The binder in this study covered an exposed beta-strand edge on a CsgH-like domain-containing protein from the Sinorhizobium/Ensifer group, along with the neighboring strand surface. It was an 81-residue minibinder, and each variant was built on the best design so far, the incumbent, and compared with it. All structures and outcomes here were computed rather than measured.

The target sequence: MISLDAVAYAPIECVIEHSRTNSLTSLVATLHSDWTERGTYHFKVTTGSSTNVQAGAFASEQAGRQELSTILVSTAPDVWAARLSVYRADGTLLCESSVP

The starting binder: QRVRIRLSHDPEEDRAAIEVEFPDGSTTTVEGKPDDVLDSFLNSLQVEPGAIVDIEADPQPVGKAAEPRIRAALRRNYGLN

A model of the two together, with the target as the first chain:
């Protein structure tokens, strides 16, 4: 018997992908889903001096990875924080992620 | 289609906000120190080519000063006016 605890797969997963080039950090809110899904997202990035919130609806045409939104920050390394929450159309929380 | 941008400024708290509403109902909100808000907004701004942009600025000096910079960035990055 294969335990679900031993297989770290989630049918729906929120991932905040980040990379830095020179003085800009790109923060990309992504949704990974085994099926088509629709709903809303709330992507918040804070720095010491500002808060950027992007929110909206999404609808996937196919399973897989999709980008929900992108926030760029020009702060020094490691002074930002990000949180992503994704909800189904009925308001059910599908997934949530934070960095750090 | 039509993007609405609202600029506001609270000089007593030294804070500003830029709020954007897209035709599909999605939103972007940036708030914080006035100079940081504008920079954060311009770094993250994404509009479709050909969008019509309505800018609503508070009469406060920061809102009025930010509008030309926002329009210049839209023109530079997306060819908009």

In the starting model, the binder's third strand lay alongside the target's edge strand. Binder residues Thr27, Thr29, Glu31 and Lys33 made backbone-to-backbone hydrogen bonds with target residues Ala55, Val53, Thr51 and Ser49, respectively. Between them, binder Thr28 and Val30 rested against target Gln54 and Asn52. From the binder's first helix, Asp36 engaged target Ser49, while Asn43 and Ser44 met target Leu72.

Let's start with Ser44Lys. It was predicted to hurt binding badly. The serine on the binder's first helix had hydrogen-bonded to the backbone of target Leu72, and with lysine there, no reliable bound structure emerged. A long, charged side chain may have been a poor substitute for a short hydroxyl so close to the target's main chain.

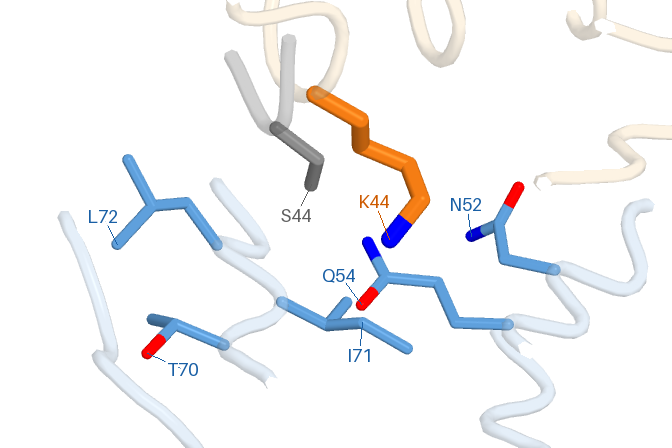
Ser44Lys, with the old side chain in gray, the new one in orange, and target Asn52, Gln54, Thr70, Ile71 and Leu72 in blue. Here and below, any dashes link polar atoms that lie close in one sampled model; the discussion ignores those that don't recur across predictions.

Once Thr27His was introduced, the design became a much weaker binder in the prediction. Thr27, on the third strand, had paired with the backbone of target Ala55, whereas the variant could not be placed with confidence. Histidine has the same backbone atoms to offer, so the cost was probably indirect, perhaps the loss of threonine's beta-branched shape, which favors an extended strand.

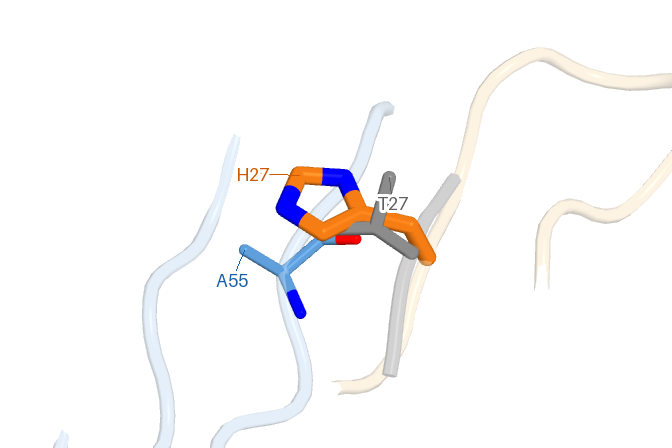
Thr27His beside target Ala55.

The binding outlook for Glu31Leu was strongly negative. Farther along the same strand, the glutamate had shared a backbone hydrogen bond with target Thr51, and leucine left the docking uncertain. The swap replaced a charged side chain with a greasy one, but a backbone contact alone did not explain why that mattered so much.

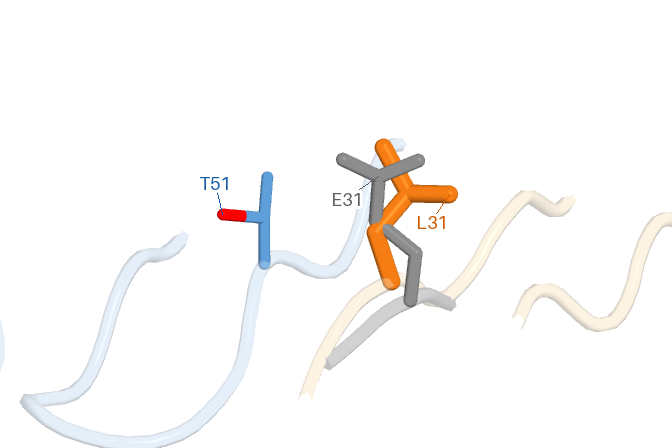
Glu31Leu beside target Thr51.

Applied to the incumbent, still the starting design, Thr27Gln heavily disfavored predicted binding. Where threonine had paired with target Ala55, there was again no dependable pose. Glutamine is polar and neutral like threonine, but longer and without the beta branch, which suggested that polarity alone was not enough here.

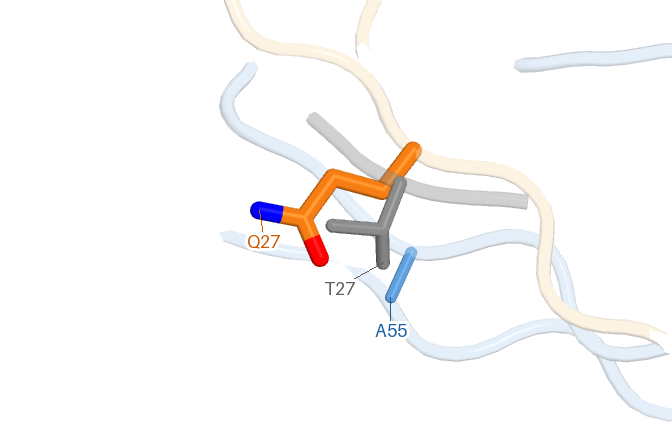
Thr27Gln next to target Ala55.

Consider next Thr29Trp+Lys33His. This pair was expected to hurt binding. Binder Thr29 had paired with target Val53 in the middle of the strand, and Lys33 with target Ser49 from the loop just beyond it. The variant gave no trustworthy complex in which to check either bond. A bulky indole may have unsettled the strand, though the two swaps could not be judged separately.

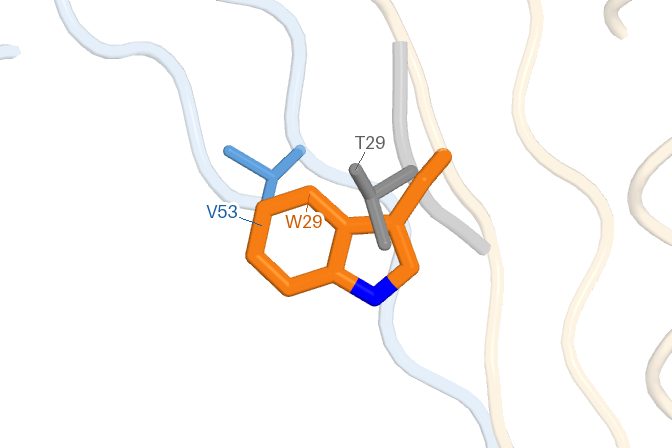
The Thr29Trp swap with target Val53.

With Glu31Leu+Ser44Val in place, the modelled binder became far weaker. The original residues had hydrogen-bonded to the backbones of target Thr51 and Leu72, respectively, and the variant found no convincing placement. Valine has no hydroxyl with which to replace serine's bond, but Glu31Leu had already been very costly alone, so valine's share was unclear.

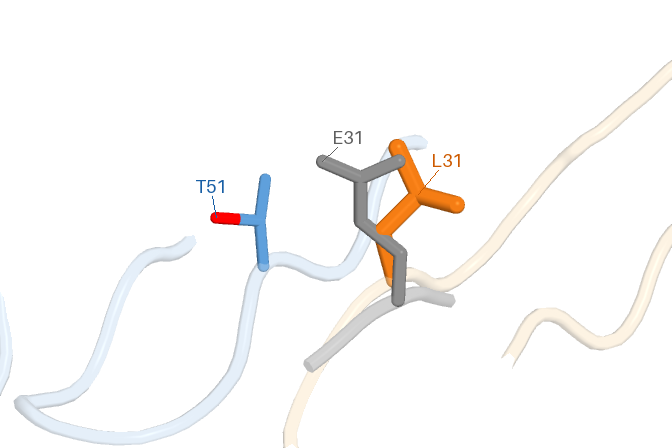
Glu31Leu near target Thr51, with the variant laid onto the earlier design's pose.

For Asp36Tyr, the forecast for binding was sharply negative. The aspartate on the binder's first helix had both hydrogen-bonded to target Ser49 and nestled against it. With tyrosine, the bound arrangement was unresolved. A large aromatic ring plausibly could not reproduce that short polar contact with the target's loop.

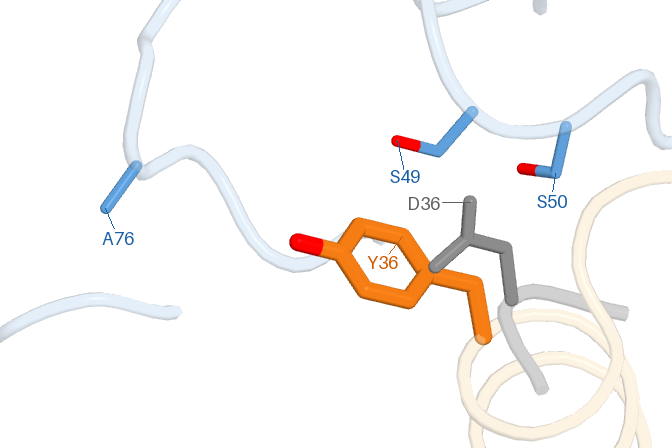
Asp36Tyr with target Ser49, Ser50 and Ala76.

Made on the starting design, Ser44Asn favored predicted binding, and this variant became the incumbent. Asparagine kept the hydrogen bond to the backbone of target Leu72 and added packing against that residue. Its amide apparently offered a little more reach and surface than serine, without the length or charge of lysine.

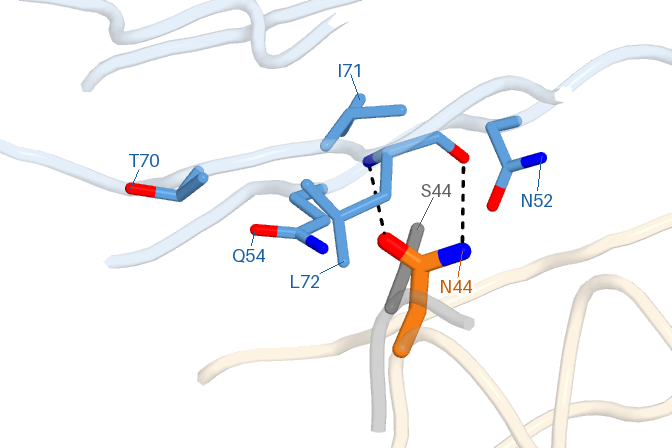
Ser44Asn among target Asn52, Gln54, Thr70, Ile71 and Leu72.

Now take Ser40Trp, one helical turn away. It was predicted to hurt binding severely. Serine's hydrogen bond to target Asn52 gave way to tryptophan packing against target Asn52, Ile71 and Val73, and binder Asp39 gained a hydrogen bond to target Ser74. The extra contact did not pay, possibly because the ring crowded a polar spot and deprived it of a bonding partner.

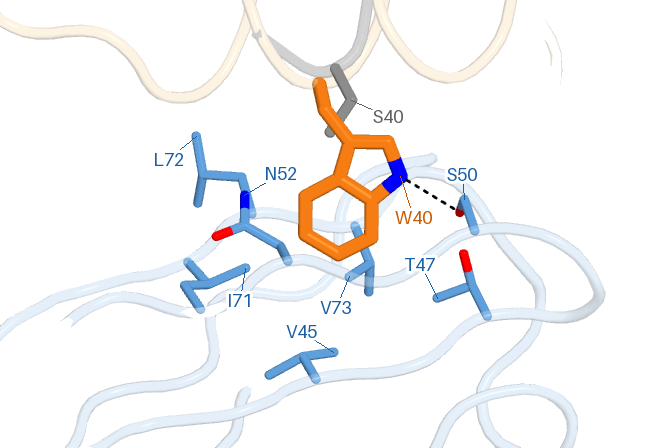
Ser40Trp with target residues including Ser50, Asn52, Ile71 and Val73.

Once Lys33Asn was introduced, the binder was computed to be neither appreciably tighter nor weaker, and the incumbent kept its lysine. Both residues made the same backbone hydrogen bond with target Ser49. This loop position seemed to need neither lysine's length nor its positive charge.

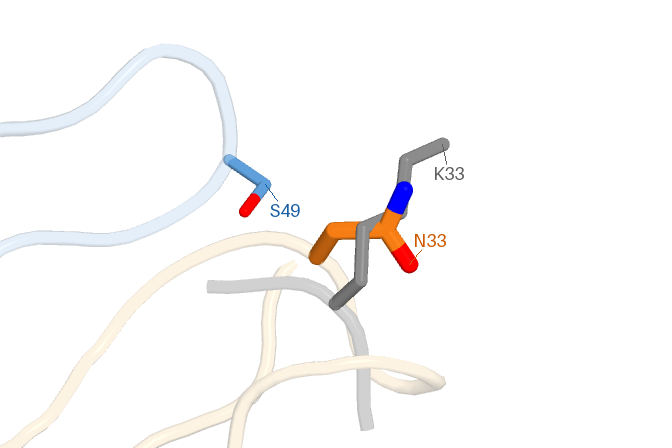
Lys33Asn beside target Ser49.

The predicted outlook for Asn43Leu was positive, and the swap joined Ser44Asn in the incumbent. Just before the change, binder Asn43 only grazed target Leu72. Leucine settled against target Leu24, Leu72 and Val73. Those residues make a hydrophobic patch, which a nonpolar side chain probably covered more favorably than an amide could.

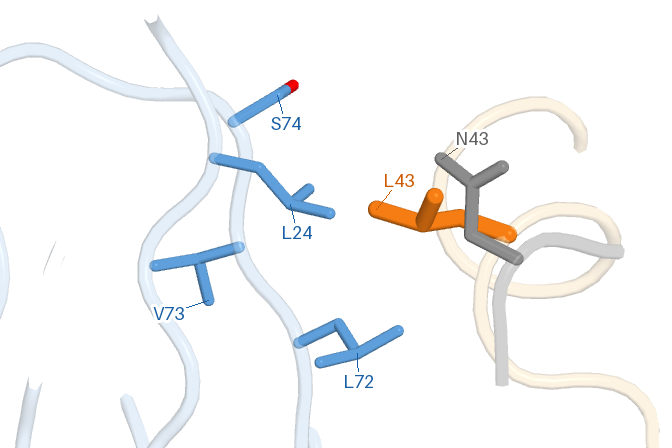
Asn43Leu with target Leu24, Leu72, Val73 and Ser74.

Applied to this new incumbent, Gly32Lys+Asn44Trp strongly disfavored binding in the model. Binder Gly32, on the third strand, had lightly brushed target Ser49 and Ser50, while Asn44 had bonded to and leaned on target Leu72. The variant could not be docked reliably. Both swaps added considerable bulk near the target, and either might have been responsible.

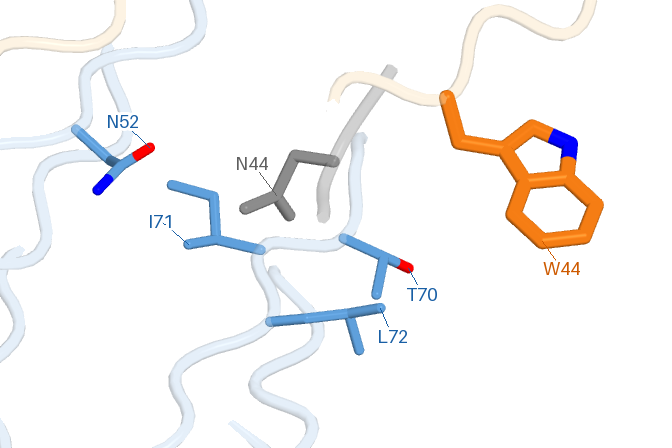
Asn44Trp near target Asn52, Thr70, Ile71 and Leu72, with the variant laid onto the earlier design's pose.

Let's talk about Thr27Met+Asn44Ile. The combination was expected to hurt binding greatly. Methionine preserved the backbone pairing with target Ala55, but isoleucine made no lasting contact with the target, giving up asparagine's hydrogen bond and packing at target Leu72. That loss was a plausible cause, although earlier replacements of binder Thr27 had been damaging by themselves.

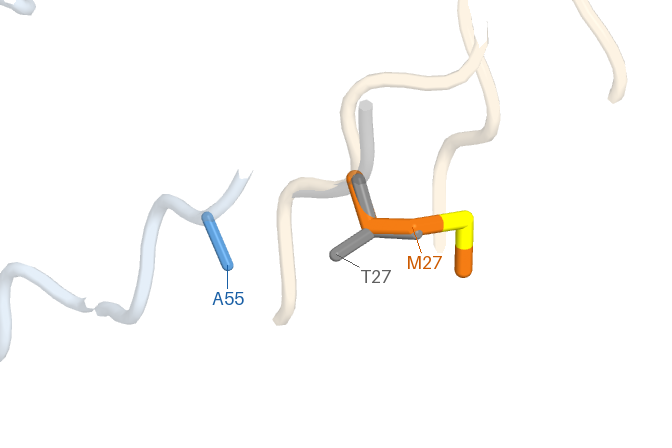
The Thr27Met swap beside target Ala55.

After Thr29Leu+Glu31Tyr+Asn44Trp went in, predicted binding became far weaker. The binder's strand kept its backbone bonds to target Val53 and Thr51, and the tyrosine also lay against Thr51. Elsewhere, binder Ser40 gained a hydrogen bond to target Ser50, and binder Val47 came to rest on target Leu72. Tryptophan, however, lost asparagine's hold on Leu72 and merely skimmed target Asn52 and Gln54. That loss may have outweighed the additions, but the strand swaps could also have contributed.

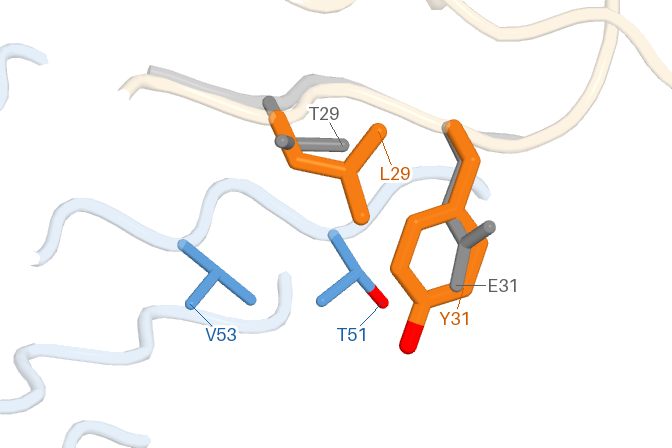
Glu31Tyr and Thr29Leu with target Thr51 and Val53.

For Gln1Asn+Glu31Thr, the computed outlook was favorable, and both swaps were carried forward. Binder position 1 had no persistent target contact before or after, and position 31 kept its backbone bond to target Thr51, so the contacts did not explain the gain. Threonine is polar, unlike the leucine tried earlier, and suits strands better than glutamate. It may have steadied the pairing, but it was never tested alone.

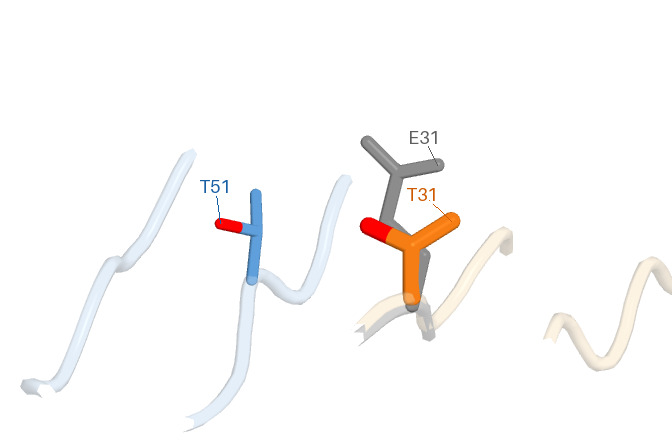
The Glu31Thr swap next to target Thr51.

Added to the incumbent, Thr29Leu+Asp36Asn disfavored predicted binding. The binder also adopted a different pose. Its residue 29 left target Val53 to pair with and pack against target Leu72. Its residue 36 left target Ser49, hydrogen-bonding instead to target Tyr41 and the backbone of Ala57 while resting on Ala55 and Gly56. One or both of the original side chains may have helped specify where the binder sat.

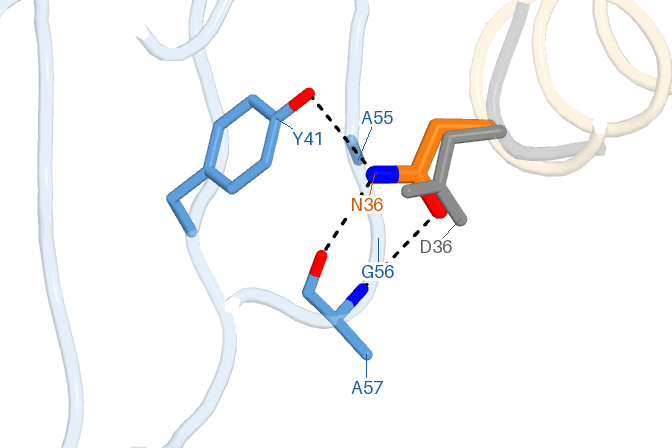
Asp36Asn with target Tyr41, Ala55, Gly56 and Ala57, with the old binder laid onto the new pose.

Let's turn to Val37Ala+Ser40Asn+Leu80Ile. This set was predicted to help binding, and it became the incumbent. In the preceding design, binder Ser40 had only glancing contact with target Ser50 and Asn52, whereas asparagine hydrogen-bonded to both. Binder Ala37 just reached target Ser50, where valine had made no consistent contact, and position 80 stayed out of the interface. The new hydrogen bonds were the most visible explanation, though no variant isolated their contribution.

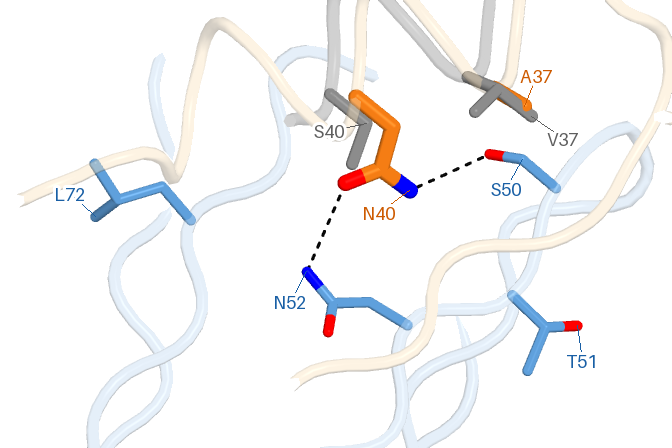
Ser40Asn and Val37Ala with target Ser50, Thr51, Asn52 and Leu72.

Once Asn40Asp was introduced, the modelled affinity stayed about the same, so the incumbent retained asparagine. Aspartate kept the hydrogen bond to target Ser50 and dropped the one to target Asn52. A compact polar group at this position apparently mattered more than making both bonds.

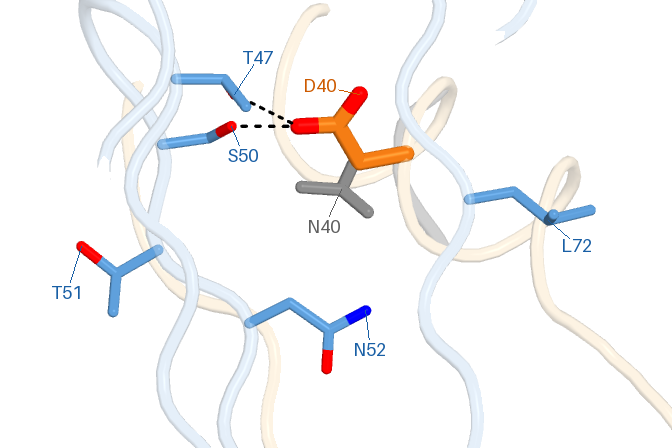
Asn40Asp among target Thr47, Ser50, Thr51, Asn52 and Leu72.

The best design overall carried Gln1Asn+Glu31Thr+Val37Ala+Ser40Asn+Asn43Leu+Ser44Asn+Leu80Ile. It was predicted to bind far better than the start, with a confidently modelled interface.

Its sequence: NRVRIRLSHDPEEDRAAIEVEFPDGSTTTVTGKPDDALDNFLLNLQVEPGAIVDIEADPQPVGKAAEPRIRAALRRNYGIN

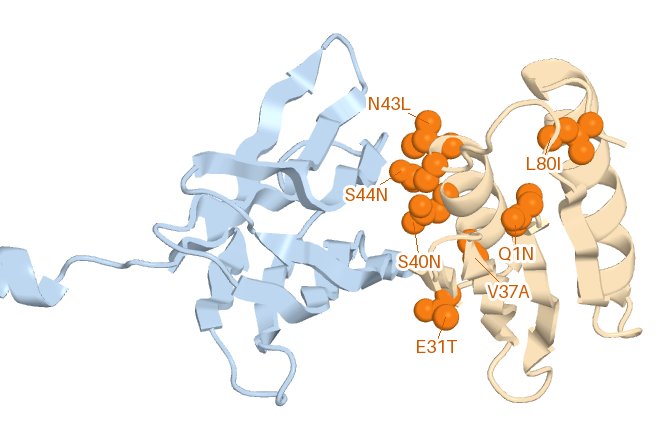
The whole final complex, with the target in pale blue, the binder in pale orange, and side chains that differ from the start as orange spheres.

Taken together, the predictions favored a binder that paired a strand with the target's edge, using the backbones of binder positions 27, 29, 31 and 33 to meet target Ala55, Val53, Thr51 and Ser49. The preferred design had threonine at the first three, consistent with a liking for small, polar, strand-forming residues, while position 33 accepted lysine or asparagine. Binder Thr28 and Val30 supplied packing alongside but were never varied.

On the binder's helix, the predictions favored matching each side chain to the surface beneath it: aspartate at 36 for target Ser49, asparagine or aspartate at 40 for the polar spot around target Ser50 and Asn52, leucine at 43 for the hydrophobic patch of target Leu24, Leu72 and Val73, and asparagine at 44 for the backbone of target Leu72. They argued against histidine or glutamine at binder position 27, leucine at 31, large aromatics at 36 or 40, and lysine at 44. Every variant with a hydrophobic residue at 29 or 44 also fared poorly, though always in company with other swaps. Added hydrophobic surface was clearly rewarded only at position 43, and the helix's hydrogen-bonding positions did best with short polar side chains.